# A helical minibinder against an ESX-1 secretion-associated protein

The starting design is a 92-residue minibinder whose two helices lie along a largely helical target, an ESX-1 secretion-associated protein from Actinophytocola sp., or possibly one domain of it.

Target sequence: MSPNLGVEIQSLREDAKVWDQAASDIAEPKRAVSGLTVNGGQDVTGMGERMGVDQTYERARRKVEELLGQGQEYLGVLADTLIAVANDYQAREQGSERGFRALDGELEGN

Starting binder: LLENFRELADYFYFFVRIARELSERYKKVRKIMERREKEDDDKEEKEELQEKLDLIDENYNEIMDDYDGGKDFLKDEQKLLDEFMKKKKKKK

The predicted pose of the binder on its target:
């Protein structure tokens, strides 16, 4: 049994929703990471940085925030691009087949 | 401070879980797009679809590189923090 294009288009749209939801879900963790500064960031020391613990933690916090932001951006691009692909496939199917088998696709219970 | 770092790592593990889900779905996506491109006789459409596939590949690879690099980076930072905290603990 071979998959048809209609099933594959739906699979692509489902995956795009997963990736888009993932990008949206990153916003809360990213915001929380931004707030996880040591003593509010400005209150770490009054004499500049002197403790390796504080420097190591802040470096890690900034890195995680950066990675979450990059991931959010990349996931957004992935989702948008996949939707564009699904739309292109759907437009080509409709233009080429003009509903030849549209009823059969709906009857299969997609 | 160690609790803050643990919470930070937990937020990164959220990203890790996303990356694992992405990997499986990416494989499926590539299979579909590669099969469709092979069946496509329209030269302009194949070129447009290839540009979109390249964009998908590029962003996926960036995520996976960030995942791998971030994992290693946080592991190293955790070791440093543990060593500092172990020293502090021994002074008690």
């Amino acid at each position: 049994m071979s998959p048809n294009l209609g099933v594959e288009i739906q699979s692509l749209r489902e995956d795009a929703k997963v990736w888009d939801q993932a990008a949206s879900d990153i916003a809360e963790p990213k915001r929380a990471v931004s707030g996880l500064t040591v003593n509010g960031g400005q209150d770490v020391t009054g004499m500049g940085e002197r403790m390796g613990v504080d420097q190591t933690y802040e470096r890690a916090r900034r890195k995680v925030e950066e990675l979450l932001g990059q991931g959010q951006e990349y996931l957004g691009v992935l989702a948008d691009t996949l939707i564009a692909v699904a739309n292109d496939y759907q437009a080509r199917e409709q233009g080429s087949e003009r509903g030849f088998r549209a009823l059969d696709g709906e009857l299969e219970g997609n | 401070l160690l609790e803050n770092f643990r919470e930070l790592a937990d937020y990164f593990y959220f990203f890790v879980r996303i990356a694992r889900e992405l990997s499986e779905r990416y494989k499926k996506v590539r299979k579909i797009m590669e099969r469709r491109e092979k069946e496509d006789d329209d030269k302009e459409e194949k070129e447009e679809l290839q540009e979109k596939l390249d964009l998908i590949d590029e962003n996926y690879n960036e995520i996976m590189d960030d995942y791998d690099g971030g994992k290693d980076f946080l592991k190293d930072e955790q070791k440093l923090l543990d060593e500092f905290m172990k020293k502090k603990k021994k002074k008690k």

The binder's first helix presents a stripe of hydrophobic side chains, including L8, Y11, F15, I18 and L22, followed by arginines that pair with target acids. Its second helix runs back the other way, from target R92 past Y74 to V53.

Every structure and outcome here is computed, and none has been tested in the laboratory. Each mutant carries substitutions in the binder and is compared with the incumbent, the best design so far.

## R36I, K52I and E77A

Should this mutant bind worse than the starting design? Yes, it is predicted to.

Binder I36 keeps the arginine's contacts with target L5 and Y89. I52 gives up a salt bridge to target D88 and contact with T81 and A84. A77 loses a salt bridge to target R59 and hardly reaches T56 and A60. The interface thins, but no single substitution can be blamed from this mutant alone.

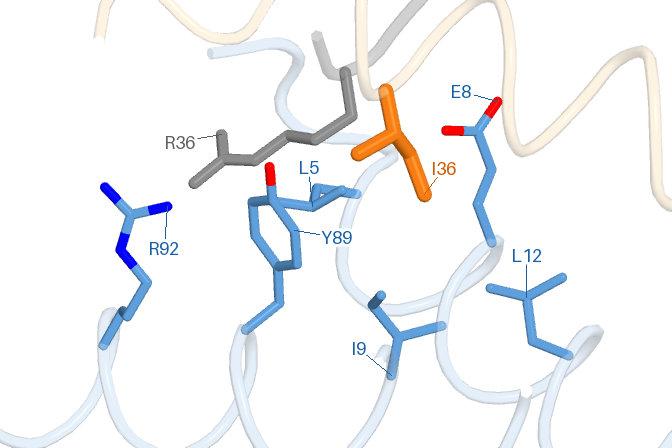
R36I near target L5, E8 and Y89, with the old side chain gray, the new one orange and target residues blue. In every panel, a dashed line is a polar contact in that particular model; a bond that most other predictions lack is treated as absent in the text.

## F14W

Is F14W going to weaken binding? No, predicted binding is about equal.

Either ring lies against target D25, I26 and P29. The larger tryptophan finds no new partner, which may be why it adds nothing. F14 stays.

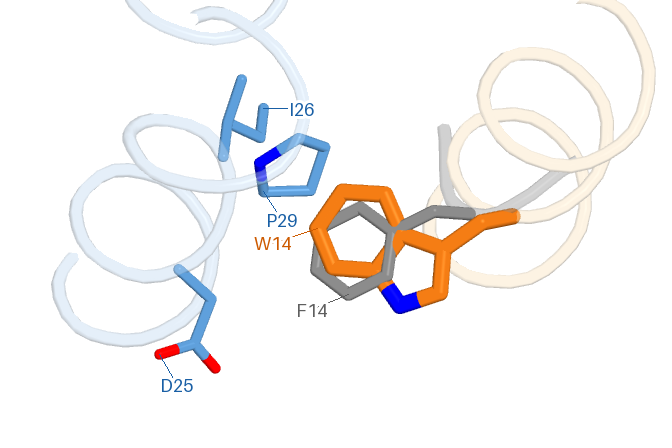
F14W beside target D25, I26 and P29.

## K52I

Should we expect K52I alone to leave binding intact, or change it? The prediction is a change for the worse.

The binder's lysine lays its carbon chain across target T81, A84 and V85 and ends in a salt bridge with D88. Isoleucine, shorter and uncharged, only grazes T81 and V85, and binder L55 also loses target T81. The site appears to need reach and charge more than extra hydrophobicity.

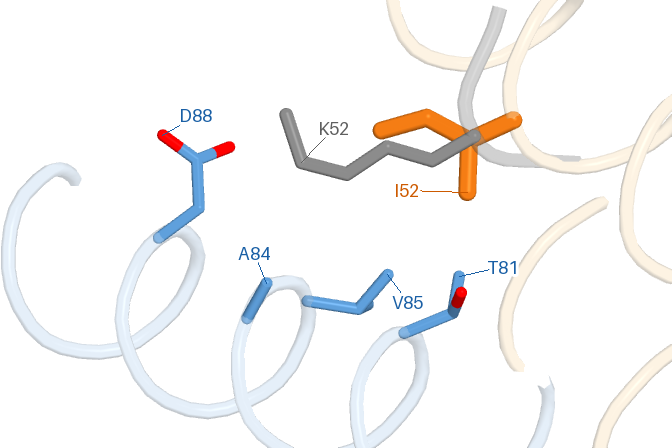
K52I beside target T81, A84, V85 and D88.

## L22K

Is binding worse or better with L22K? It is predicted to be far worse.

Binder L22 nestles among target W19, L75 and L78. Lysine touches V18 and W19 but leaves both leucines, and binder R25, I32 and L55 also lose contacts. A charged group is probably too costly to bury in this oily patch.

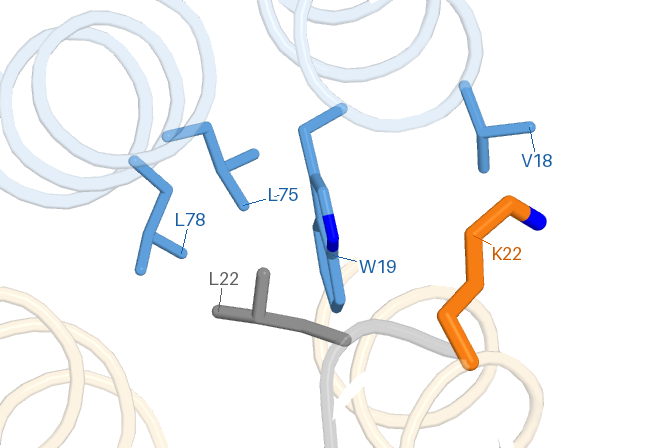
L22K among target V18, W19, L75 and L78.

## R25K, G70D and F73M

Should this mutant bind worse than the incumbent? Yes, far worse in the prediction.

In the incumbent, binder R25 pairs with target D15 and rests on V18 and W19, G70 skims target L67, and F73 covers target R59, A60 and K63. The mutant cannot be placed reliably on the target, so there are no new contacts to show which substitution is responsible.

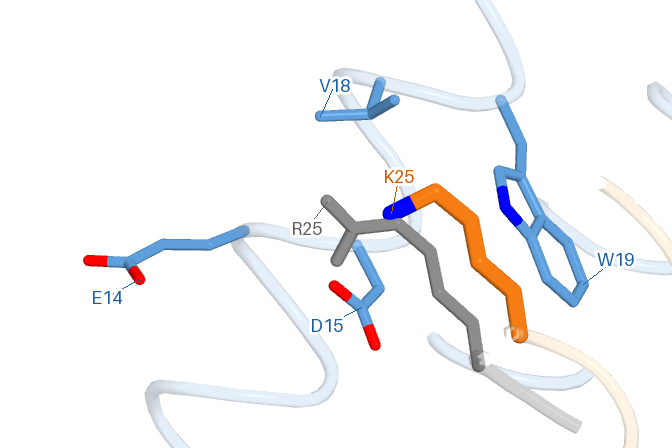
R25K near target D15, V18 and W19.

## G70T

Is G70T going to weaken binding? No, it is predicted to strengthen it.

Glycine has no side chain and scarcely meets target L67, whereas threonine rests against both K63 and L67, plausibly filling a gap. Elsewhere, binder R36 gains a salt bridge to target E8, while a few contacts come and go, including the loss of binder L22's contact with target L75. This mutant becomes the incumbent.

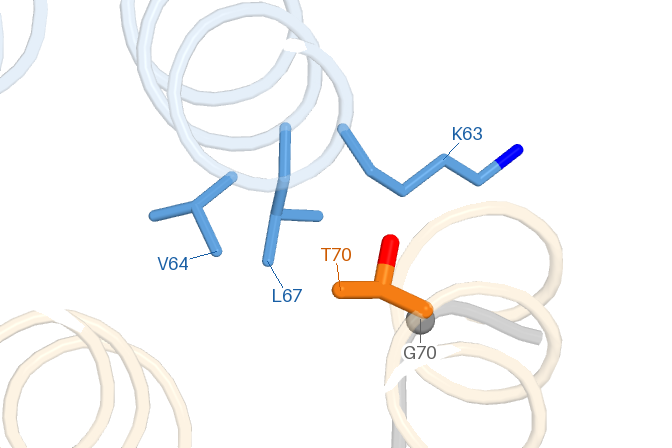
G70T beside target K63, V64 and L67.

## L8E

Should we expect L8E to leave binding intact, or change it? It changes predicted binding greatly, for the worse.

Binder L8 is enclosed by target V33, Y57, A60, R61 and V64. With glutamate, no dependable binding arrangement emerges. Despite the nearby arginine, the pocket is mostly nonpolar and likely cannot repay the cost of stripping water from a carboxylate.

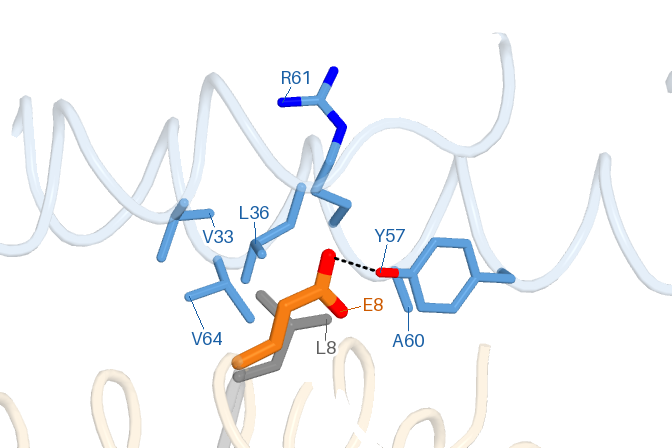
L8E among target V33, Y57, A60, R61 and V64.

## F14Y, I18S and L55Y

Is binding worse or better with these substitutions? Far worse, as modelled.

Beforehand, binder F14 covers target D25, I26 and P29, I18 meets target A22, I26 and L75, and L55 touches target V77. The mutant's position on the target is uncertain. Putting a small, polar serine into the hydrophobic stripe is a plausible cause, but the tyrosines cannot be ruled out.

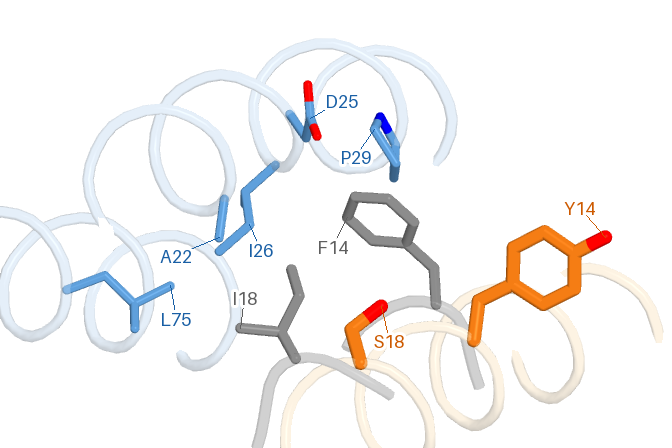
F14Y and I18S near target A22, D25, I26, P29 and L75.

## F5W, E21A and I32K

Should this mutant bind worse than the incumbent? No, it is expected to bind about as well.

Binder W5 keeps target Y57 and adds A60, while A21 lets go of target W19. K32 trades contact with target E8 and L12 for a hydrogen bond to S11. Binder E48 also comes near the like-charged target D88. Gains and losses may cancel, and the incumbent stays.

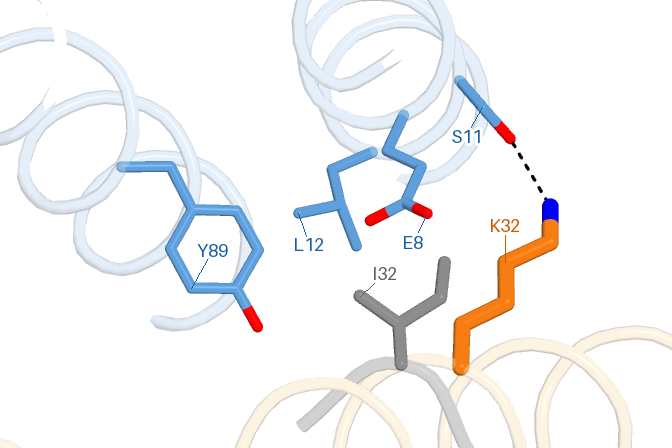
I32K near target E8, S11 and L12.

## E45Y, E77M and F84Y

Is this mutant going to bind worse? No, the prediction is that it binds better.

Binder Y45 lies against target R92 in place of a salt bridge, and binder D42 now pairs with that arginine. M77 gives up the salt bridge to target R59 and shifts from T56 and A60 to T56 and Y57, so that charge pair seems dispensable.

Binder F84 meets target G52 and V53, whereas Y84 spreads across M47, G48, M51 and V53 and hydrogen bonds to the backbone of T45. Tyrosine suits such a site, offering a ring for the methionines and a hydroxyl for the loop, though the credit belongs to the substitutions as a group. All three are carried forward with G70T in the new incumbent.

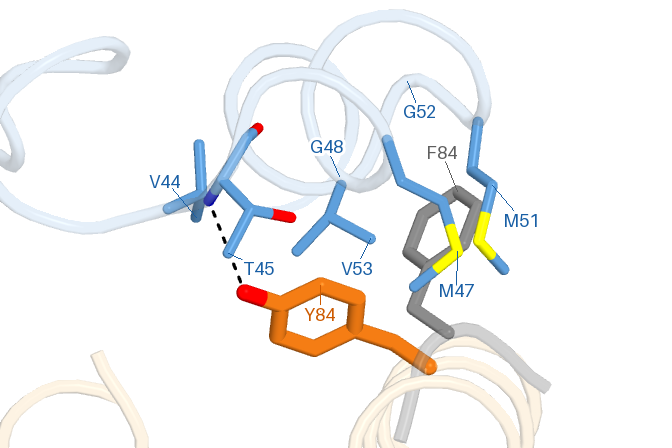
F84Y among target T45, M47, G48, M51 and V53.

## I63V

Should we expect I63V to leave binding intact, or change it? Predicted binding changes for the worse.

Binder I63 spans target Y74 and L75. Valine, one carbon smaller, reaches only Y74, probably leaving a gap in the packing. Farther off, binder D42 loses some contact with target R92.

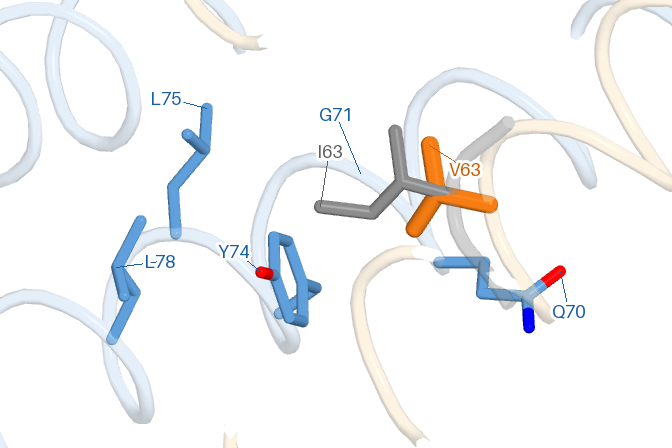
I63V beside target Y74 and L75.

## Y60M, Y67I and K87L

Is binding worse or better with these substitutions? Neither; the prediction hardly moves.

Binder M60 and I67 settle against target L78 and L67 respectively, which the tyrosines only brush. L87 meets target M47 and M51 just as the lysine does. However, binder I18 loses target A22 and I26, which may offset the gains. None of the substitutions is kept.

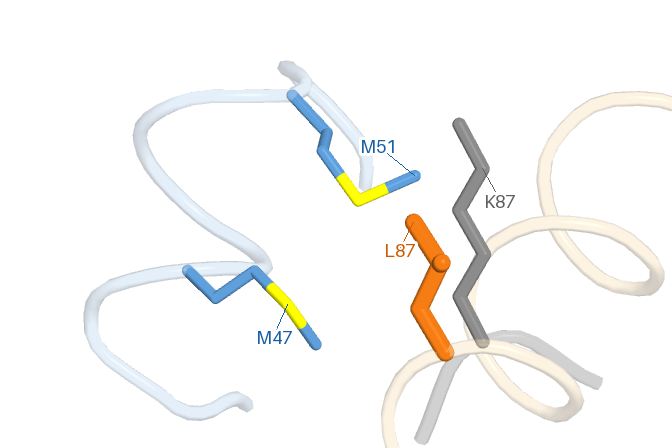
K87L beside target M47 and M51.

## K88E

Should K88E bind worse than the incumbent? No, about the same by prediction.

The binder's lysine hardly reaches target M47. Glutamate touches M47 and T45 and hydrogen bonds to the latter. A bond at the edge of an interface competes with water, which may explain the lack of benefit. K88 stays.

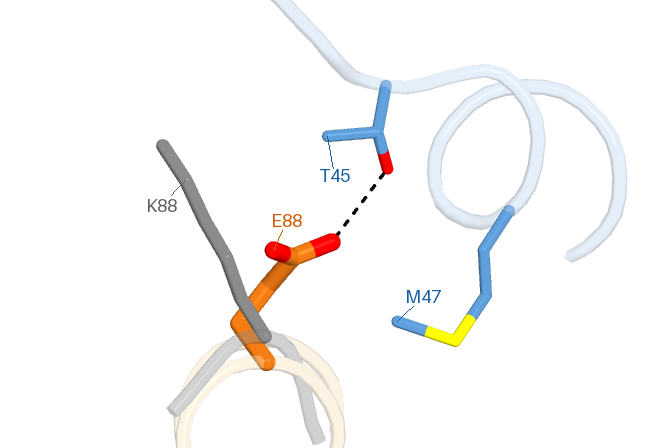
K88E beside target T45 and M47.

## F73L

Is F73L going to weaken binding? No, computed binding is about equal.

In the incumbent, binder F73 rests on target K63. Leucine keeps that contact and adds R59 and A60, while binder I32 loses target L12. An aromatic ring seems unnecessary here, but with no gain, F73 remains.

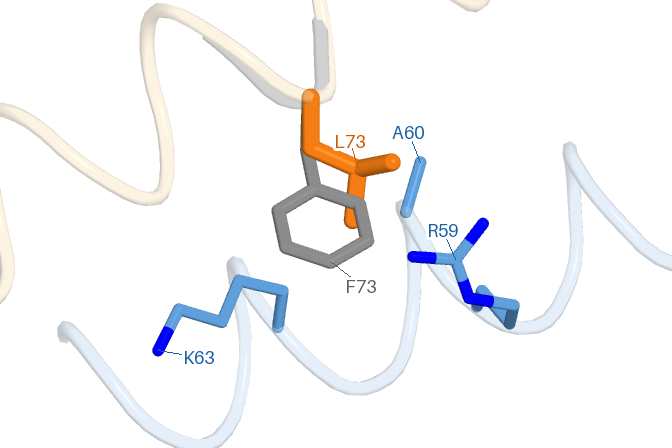
F73L beside target R59, A60 and K63.

## L1I

Should we expect L1I to leave binding intact, or change it? It is predicted to leave it intact.

Both side chains touch target V53 and Y57, and isoleucine adds V38 and V44. Contacts made by a loose chain end may be worth little. The incumbent stands.

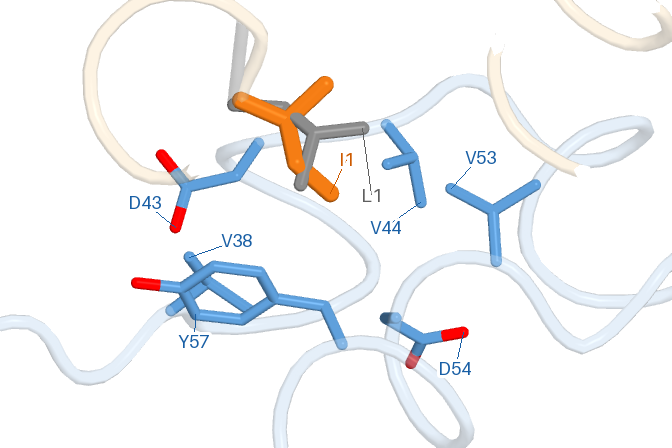
L1I among target V38, V44, V53 and Y57.

## D42Q

Is binding worse or better with D42Q? Neither; it is essentially unchanged in the model.

In the binder's connecting loop, glutamine replaces the salt bridge to target R92 with a hydrogen bond and stays against the arginine. A neutral polar partner appears sufficient, and D42 is retained.

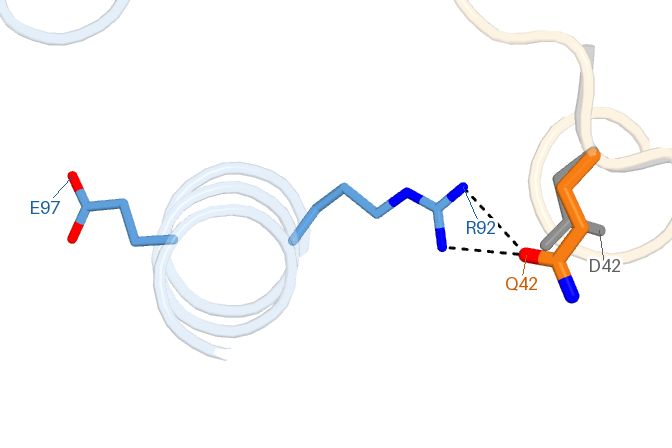
D42Q near target R92 and E97.

## I63F

Should I63F bind worse than the incumbent? Yes, the prediction is worse.

Phenylalanine keeps the isoleucine's contacts with target Y74 and L75 and adds G71, and binder I18 and M77 gain contacts too. These additions do not explain the decline. Since valine also fares worse, the site may need isoleucine's particular size and shape.

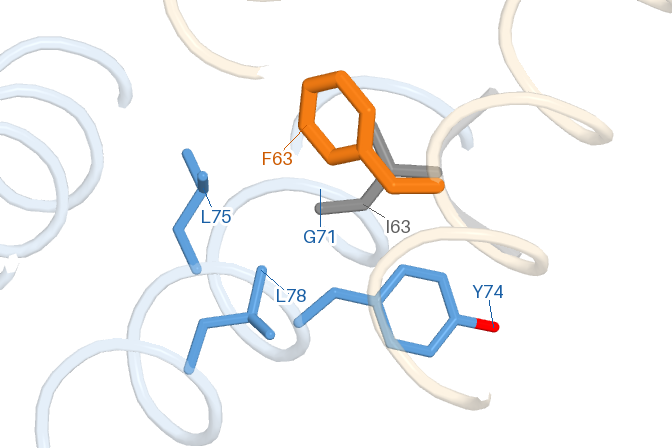
I63F among target G71, Y74 and L75.

## F14W, M33A and R36Y

Is this mutant going to bind worse? Yes, it is expected to.

Binder W14 again covers target D25, I26 and P29. A33 loses the methionine's hold on target V85 and only skims Y89. Y36 keeps target L5 and Y89 but turns the salt bridge with E8 into a hydrogen bond. F14W alone is neutral in the starting design, so suspicion falls on the other two, which are not tested separately.

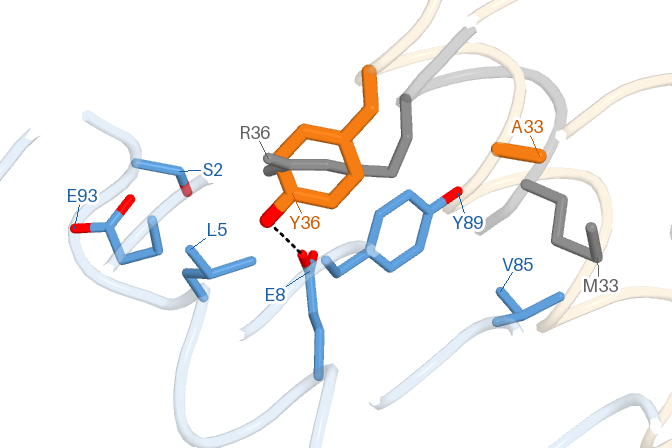
R36Y and M33A near target L5, E8, V85 and Y89.

## The resulting design

The best design overall carries E45Y, G70T, E77M and F84Y. It is predicted to bind far better than the start, with a confidently modelled interface.

Final binder: LLENFRELADYFYFFVRIARELSERYKKVRKIMERREKEDDDKEYKEELQEKLDLIDENYNEIMDDYDGTKDFLKDMQKLLDEYMKKKKKKK

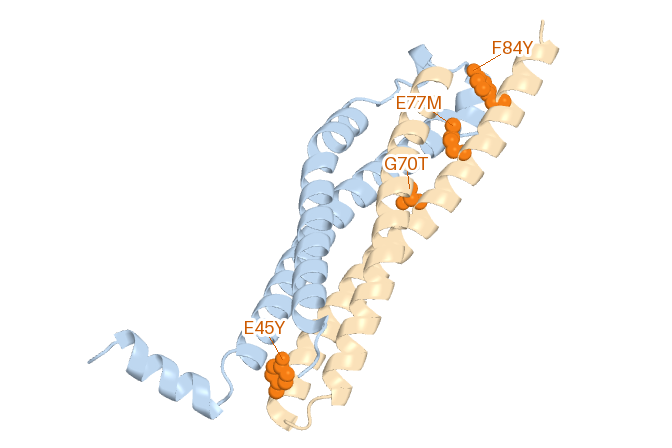
The whole final complex, with the target pale blue, the binder pale orange and side chains that differ from the start as orange spheres.

## What this target wants from a binder

The predictions favor a well-fitted hydrophobic core. Binder position 8 needs a nonpolar side chain such as leucine for the pocket around target V33, A60 and V64, and position 22 needs one for target W19 and L75. At position 63, against target Y74 and L75, isoleucine is preferred to both valine and phenylalanine. Binder Y11, F15 and I18 also line the interface, though none is tested alone.

Along the second helix, the predictions favor a long, positive side chain at position 52, reaching target D88, and threonine over glycine at 70, against target K63 and L67. Tyrosine at 45, methionine at 77 and tyrosine at 84 are favored as a set. Binder R25, M33 and R36 are sensible to keep, although the evidence comes only from combined substitutions.

Binder positions 1, 14, 42, 73 and 88 tolerate the single substitutions tried, and extra contacts there bring no predicted gain. The changes to avoid are placing charge in the hydrophobic core, resizing I63, and trading K52 for a short nonpolar side chain.